The target is an EthD domain-containing protein from Alphaproteobacteria, or possibly one domain of it. The site spans a helix, the strand that follows it and part of another helix.

Target sequence: MAHATLIVTCSGGTYFDRDHYVDVHLPLALACWQRHGLESASAYFPRDADATDVSVGIYRFRDEDALHAALASAETEAVMADVPRFTDATVSRIVGTPL

The starting binder is a 126-residue nanobody: DVQLVESGGGLVQAGGSLRLSCAASGFTSRSYLSYWGRQAPGKGREWVSGIYNAAGYKAYASSVKGRFTISRDNAKNTLYLQMNNLKPEDTALYYCVKAPFVFGPGGISAGTEEYWGQGTQVTVSS

The two are predicted to dock like this:
Amino acid sequence: MAHATLIVTCSGGTYFDRDHYVDVHLPLALACWQRHGLESASAYFPRDADATDVSVGIYRFRDEDALHAALASAETEAVMADVPRFTDATVSRIVGTPL
Amino acid sequence: DVQLVESGGGLVQAGGSLRLSCAASGFTSRSYLSYWGRQAPGKGREWVSGIYNAAGYKAYASSVKGRFTISRDNAKNTLYLQMNNLKPEDTALYYCVKAPFVFGPGGISAGTEEYWGQGTQVTVSS
Repeated sequence: MAHATLIVTCSGGTYFDRDHYVDVHLPLALACWQRHGLESASAYFPRDADATDVSVGIYRFRDEDALHAALASAETEAVMADVPRFTDATVSRIVGTPL
Repeated sequence: DVQLVESGGGLVQAGGSLRLSCAASGFTSRSYLSYWGRQAPGKGREWVSGIYNAAGYKAYASSVKGRFTISRDNAKNTLYLQMNNLKPEDTALYYCVKAPFVFGPGGISAGTEEYWGQGTQVTVSS
């Protein structure tokens, strides 16, 4: 089965705590979703001050069924409840599969 | 020799309390995510609570927040779960997990091995 990737972008808002995202949110996501096939979680922040997006999170799953199971799971409540602790930005999601 | 041993489960009446322990040996705490999960009869595994990073940030599933408290004792290499105001819905096999991780470019990756305890049964009667 091909790997599946959840791409989460945050844009706008008045604050983004990068240290919390990397040190707390990503480990939380791994703990909550590893049983649903989450293999890695990465954060990227713009190098240029001009960016509309303030962060991009890359969550790689074993396969697409695993990704959908994670998003539908009760554990996702805990992941989403942490978001206000690091940002008030608008969150959007894209699901992608590599070739 | 990597080992996780849970203890402290048992039968308790609703409203009661239990304290679970997970003793770990053969680990270094800095390379592992440590958390509690549970599995009720006929249901999938559910993440319950974890402690993240050196500052000790604690997170809880919404179903247990306010009733359960996670803690750790680094000197004893032991993870605890204090469970108060227990409900029949909390009946499950409770297990601790240590999952290795690797920092990569801008992120965190699960390692190839994760370690599980055998679990300790908690049964909450009405």

Numbering is sequential along each chain and does not follow an antibody scheme. The site lies mainly within target residues V22 to Q34, E39 to A43 and E75 to A78. All structures here are computed, so every effect on binding is a prediction rather than a measurement. Each mutant is made from the current lead, initially the starting design, which has no reliable placement on the target.

## Mutant 1: I108F

I108F replaces a branched aliphatic side chain in CDR3 with an aromatic ring; the old residue's contacts are unknown. Owing to this swap, the complex is predicted to weaken. The mutant has no reliable placement either, so contacts cannot explain the loss. I108 stays.

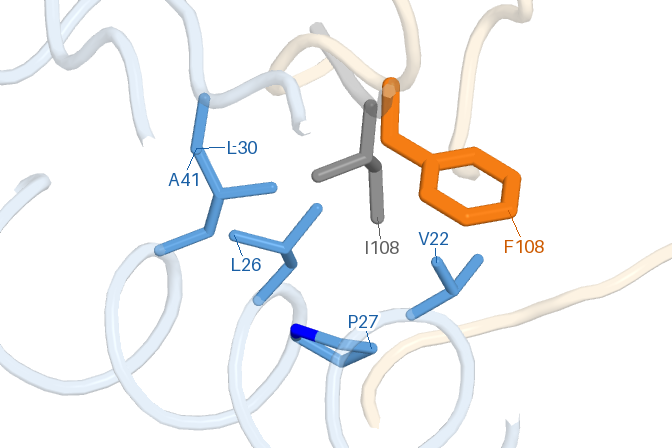
Binder swap I108F, with the old side chain in gray, the new one in orange and target residues V22, L26, P27, L30 and A41 in blue. Here and below, any dashes link polar atoms that lie close in one sampled model; only those that persist from model to model count as bonds in the text.

## Mutant 2: G111D, E114V

G111D adds a negative charge to CDR3 while E114V removes one, both at positions without known partners. Predicted binding strength for this variant seems lower than for the current lead. Its docking is uncertain and the swaps cannot be judged separately. Both are dropped.

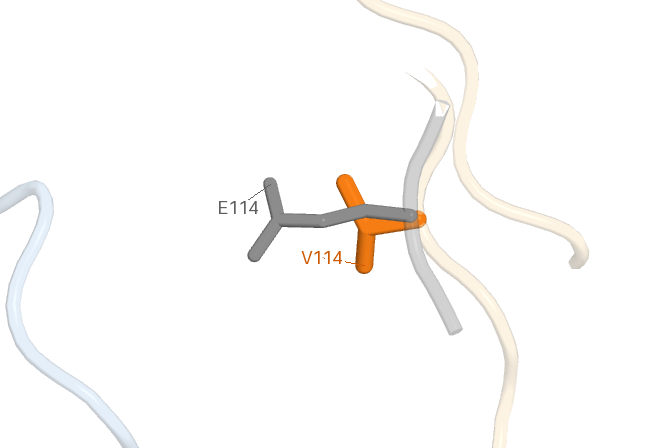
Binder swap E114V, with the old binder laid onto the new pose and no target residue close enough to draw.

## Mutant 3: Y35F

Y35F removes the hydroxyl from a CDR1 tyrosine whose contacts are undefined. For this binder, the swap is predicted to be binding-neutral. The pose remains unresolved, so this says little about the hydroxyl's role. Y35 is retained.

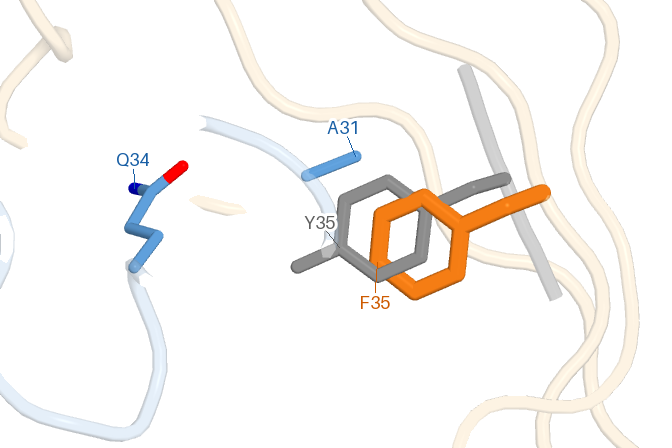
Binder swap Y35F with target residues A31 and Q34.

## Mutant 4: Y35L, G106R

Y35L makes the same CDR1 position aliphatic, and G106R puts a long, positive side chain into CDR3. Neither old residue has assignable contacts. The mutant's predicted classification is affinity-reducing. No dependable pose emerges to show why, and the lead is unchanged.

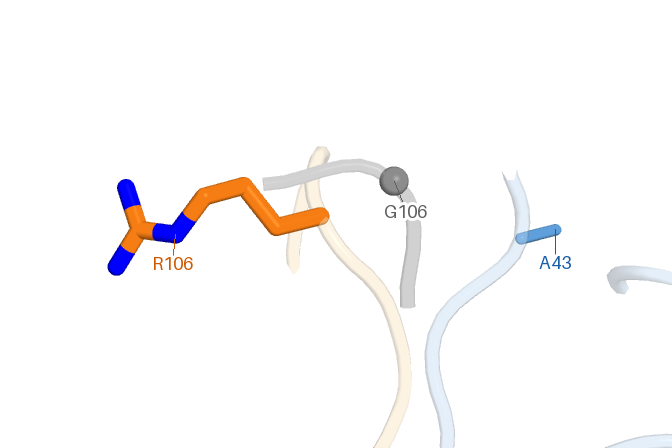
Binder swap G106R with target residue A43.

## Mutant 5: Y52S, P105L, G106S

Y52S removes a CDR2 ring, while P105L and G106S replace a proline-glycine pair, a common turn motif, in CDR3. Their original partners are unknown. The expected consequence is weakened binding. Lost bulk or altered loop shape could be responsible, but the docking is too uncertain to tell. None is kept.

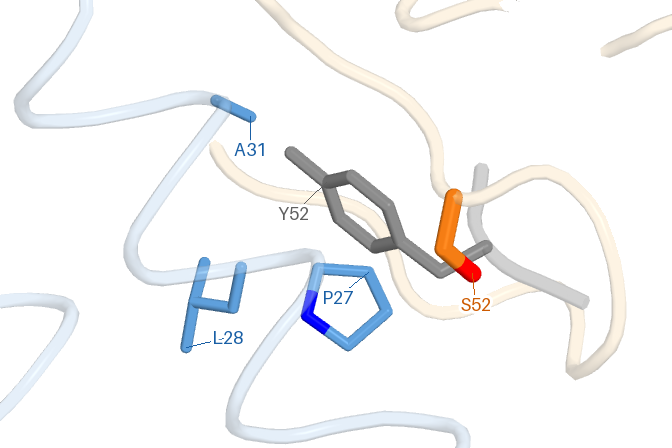
Binder swap Y52S with target residues P27, L28 and A31.

## Mutant 6: S109T

S109T adds a methyl group to a CDR3 serine with no established contacts. Owing to this swap, the modelled complex strengthens, and the mutant becomes the current lead.

The binder now takes a well-defined position, with T109 against target S40 and neighbouring binder A110 hydrogen-bonded to target E39, backbone to backbone. Threonine's beta-branched side chain favors an extended backbone, so it may help CDR3 pair with the target strand.

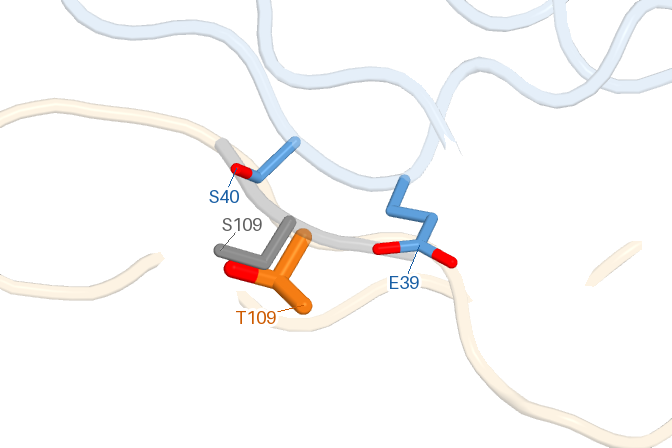
Binder swap S109T with target residues E39 and S40.

## Mutant 7: G107V

G107V adds a branched side chain where a CDR3 glycine grazes target A41 and S42. Computed binding strength for this variant seems lower than for the current lead. The defined pose is lost, perhaps because the loop needs glycine's small size or flexibility beside the strand. G107 stays.

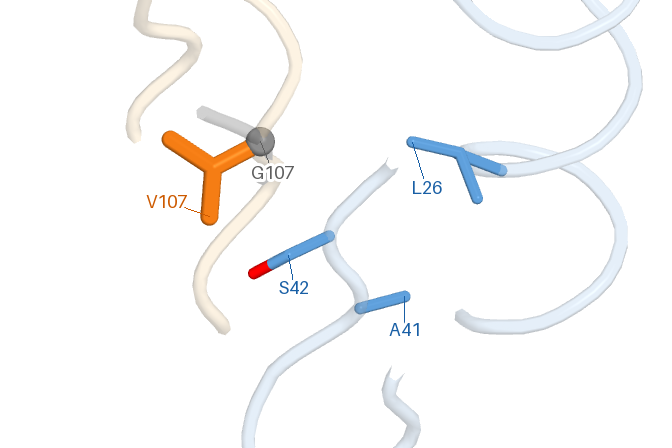
Binder swap G107V with target residues L26, A41 and S42.

## Mutant 8: A110P

A110P changes a CDR3 alanine that rests on target L30 and Q34 and pairs with the backbone of target E39. For this binder, the swap is predicted to hinder binding. The mutant no longer docks convincingly. Proline lacks an amide hydrogen and restricts the backbone, either of which could disrupt strand pairing. A110 is retained.

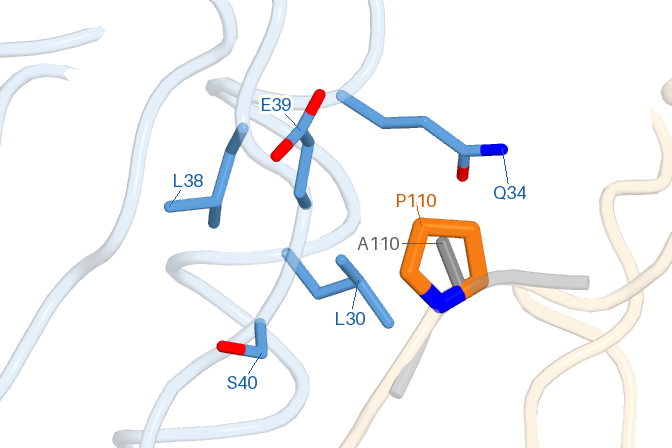
Binder swap A110P with target residues L30, Q34, L38, E39 and S40.

## Mutant 9: A99F

A99F enlarges a CDR3 residue that only brushes target Q34. The mutant is classified as affinity-enhancing in the prediction and becomes the current lead.

F99 lies against target L30, A31 and Q34, while binder L33 and Y35 give up their packing on target A31. The ring probably covers this largely nonpolar helix surface well enough to outweigh those losses.

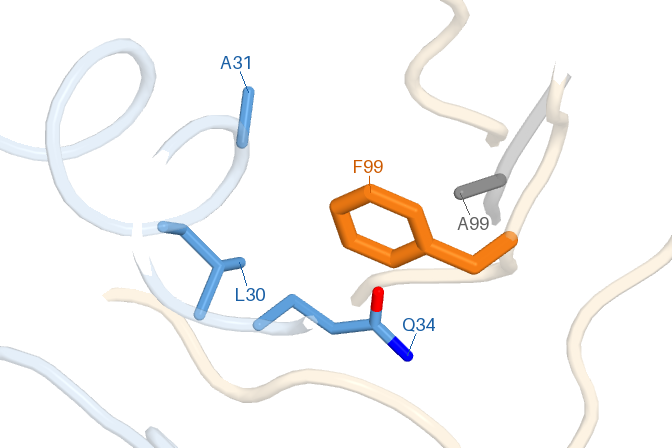
Binder swap A99F with target residues L30, A31 and Q34.

## Mutant 10: Y35Q, Y52I, F99N

Y35Q, Y52I and F99N remove a ring from each CDR. Y35 skims target A31, Q34 and R35; Y52 rests on target P27, L28 and A31; and F99 covers target L30, A31 and Q34. The predicted consequence is greatly weakened binding.

No reliable pose survives. Stripping so much nonpolar surface from the helix contact is a plausible cause, though no single swap can be blamed. The lead stands.

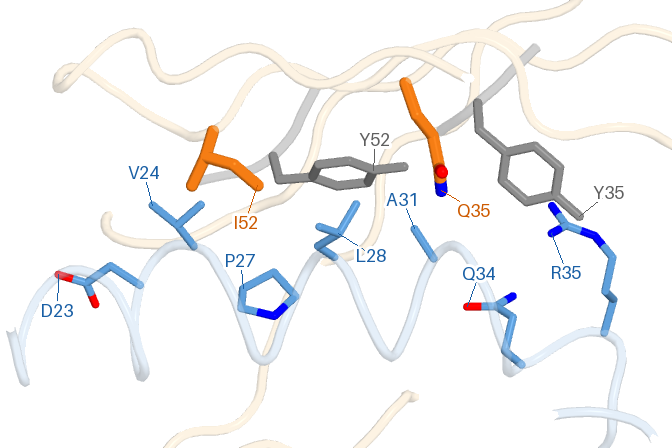
Binder swaps Y52I and Y35Q with target residues D23, V24, P27, L28, A31, Q34 and R35.

## Mutant 11: E114T

E114T shortens and neutralizes a CDR3 residue that hydrogen-bonds to target Q34. With this swap, the modelled complex stays about as stable as before. T114 also bonds to Q34, suggesting that the contact needs neither glutamate's charge nor its length. The lead keeps E114.

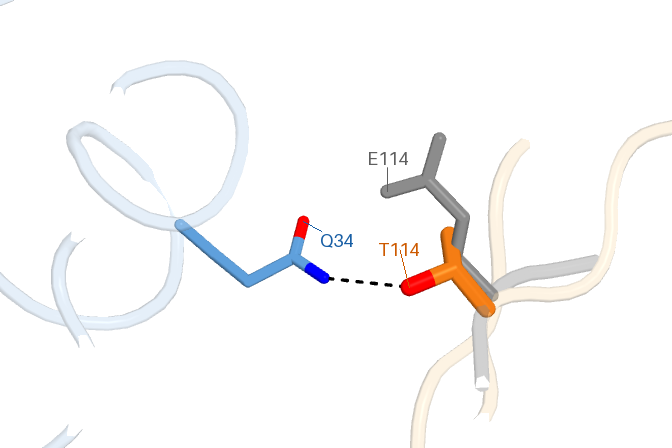
Binder swap E114T with target residue Q34.

## Mutant 12: Y52L, F103R

Y52L trims the CDR2 residue lying on target P27, L28 and A31, and F103R replaces a CDR3 ring in glancing contact with target V22 and P27. Predicted binding strength for this variant seems higher than for the current lead, and both swaps carry forward.

L52 still packs against P27 and L28, while R103 hydrogen-bonds to the backbone of V22. Exchanging a little-used ring for a hydrogen-bond donor may explain the gain, but the leucine could also contribute.

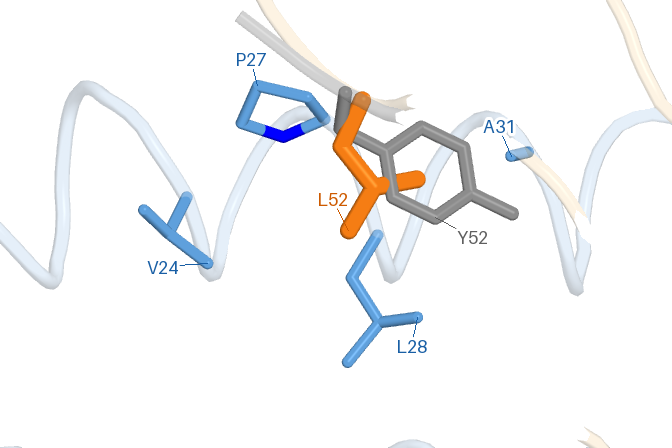
Binder swap Y52L with target residues V24, P27, L28 and A31.

## Mutant 13: S31N, Y57A, E114T

The swaps are S31N in CDR1, Y57A in CDR2 and E114T in CDR3. Binder S31 has no persistent partner, Y57 leans on target H20 and V24 and hydrogen-bonds to target R85, and E114 bonds to target Q34. For this binder, the combination is predicted to help binding, and it becomes the current lead.

N31 still makes no lasting contact, A57 keeps only V24, and T114 retains the Q34 bond. These contacts do not explain the gain. E114T was neutral alone on an earlier lead, which hints at the other swaps or a combined effect.

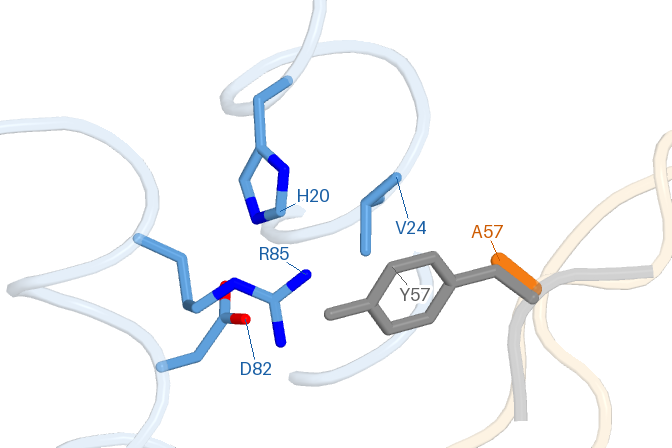
Binder swap Y57A with target residues H20, V24, D82 and R85.

## Mutant 14: G106T

G106T adds a side chain to a CDR3 glycine whose backbone hydrogen-bonds to that of target A43. The mutant's computed classification is affinity-neutral. T106 preserves the bond and also meets target Y44, with no evident benefit. The backbone may matter more here than the side chain. G106 stays.

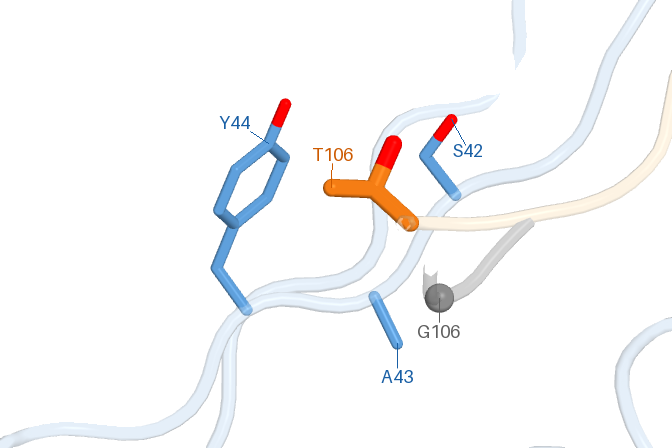
Binder swap G106T with target residues S42, A43 and Y44.

## Mutant 15: L33F, L52I

L33F enlarges a CDR1 residue now resting on target L30, and L52I moves the branch point of the CDR2 residue on target P27 and L28. The modelled consequence is weakened binding.

F33 shifts to target A31, which I52 also reaches while keeping P27 and L28. Binder R103 gains a salt bridge with target D23, but binder A57 loses target V24. Crowding around A31 may displace the binder, although the contacts give no clear answer. Both leucines stay.

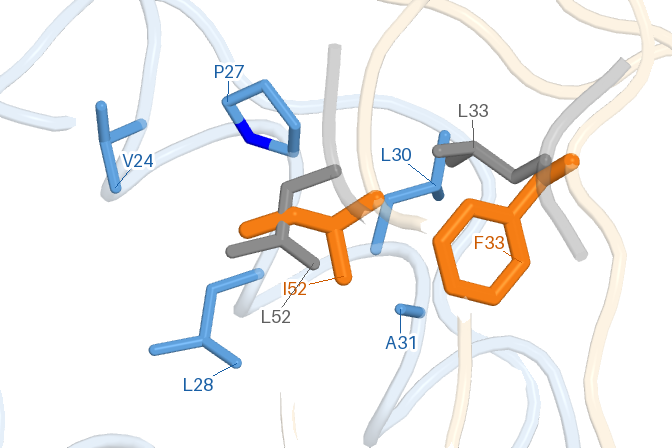
Binder swaps L52I and L33F with target residues V24, P27, L28, L30 and A31.

## Mutant 16: R103N, G107N, T109S

R103N, G107N and T109S all fall in CDR3. R103 bonds to the backbone of target V22, G107 lightly touches target L26, A41 and S42, and T109 sits against target S40. Owing to these swaps, the complex is expected to weaken, and none is kept.

N103 has no stable contact, and S109 only grazes target L30, E39 and S40. N107 gains hydrogen bonds to target S42 and the A41 backbone, apparently too little to offset the lost contacts or the loss of glycine's flexibility.

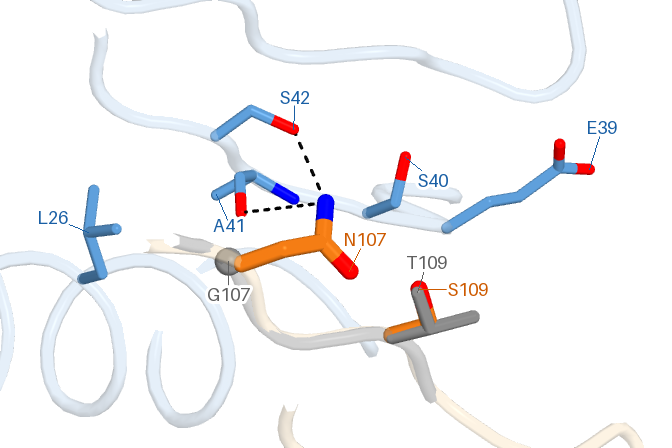
Binder swaps G107N and T109S with target residues L26, E39, S40, A41 and S42.

## The final lead

The best design is mutant 13, which carries S31N, Y52L, Y57A, A99F, F103R, S109T and E114T. It is predicted to bind far better than the starting design, with a confidently modelled interface.

Final sequence: DVQLVESGGGLVQAGGSLRLSCAASGFTSRNYLSYWGRQAPGKGREWVSGILNAAGAKAYASSVKGRFTISRDNAKNTLYLQMNNLKPEDTALYYCVKFPFVRGPGGITAGTETYWGQGTQVTVSS

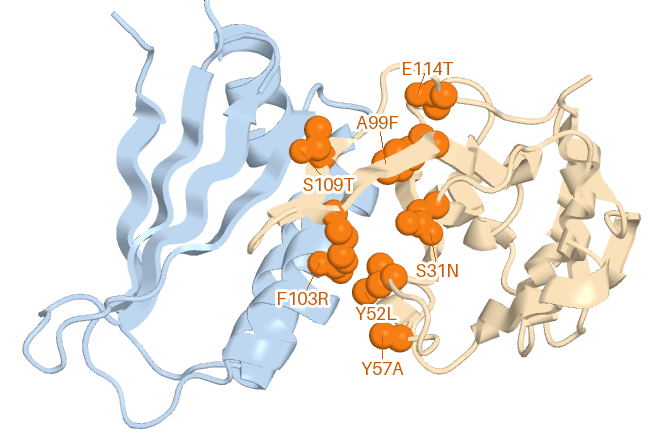
The whole final complex, with the target in pale blue, the binder in pale orange and side chains that differ from the start as orange spheres.

## What this target wants

The predictions favor a CDR3 that pairs with the target strand, with binder G106, I108 and A110 bonding backbone to backbone with target A43, A41 and E39, respectively. Aliphatic I108 also reaches target L26, P27 and L30, and threonine is preferred over serine at binder position 109.

On the target helix, they favor nonpolar cover: an aromatic ring at binder 99, leucines at 33 and 52, and as little as alanine at 57. Polar contacts complete the interface, with binder R103 bonding to the target V22 backbone and either threonine or glutamate at 114 bonding to target Q34. Only S109T and A99F show a predicted benefit in isolation.

Several untested binder residues also take part. N53 bonds to the target D23 backbone, while in the framework W47 lies on target L28, C32 and E75, and S62 bonds to target E77. The backbone of framework R45 bonds to target R35, despite their like charges.

The predictions argue against proline at binder 110, valine at 107 and, with less structural support, phenylalanine at 108. They also disfavor pairing F33 with I52 and, most strongly, removing the rings at 35, 52 and 99 together. New contacts alone do not ensure better predicted binding, so strand pairing and helix cover are the features to protect.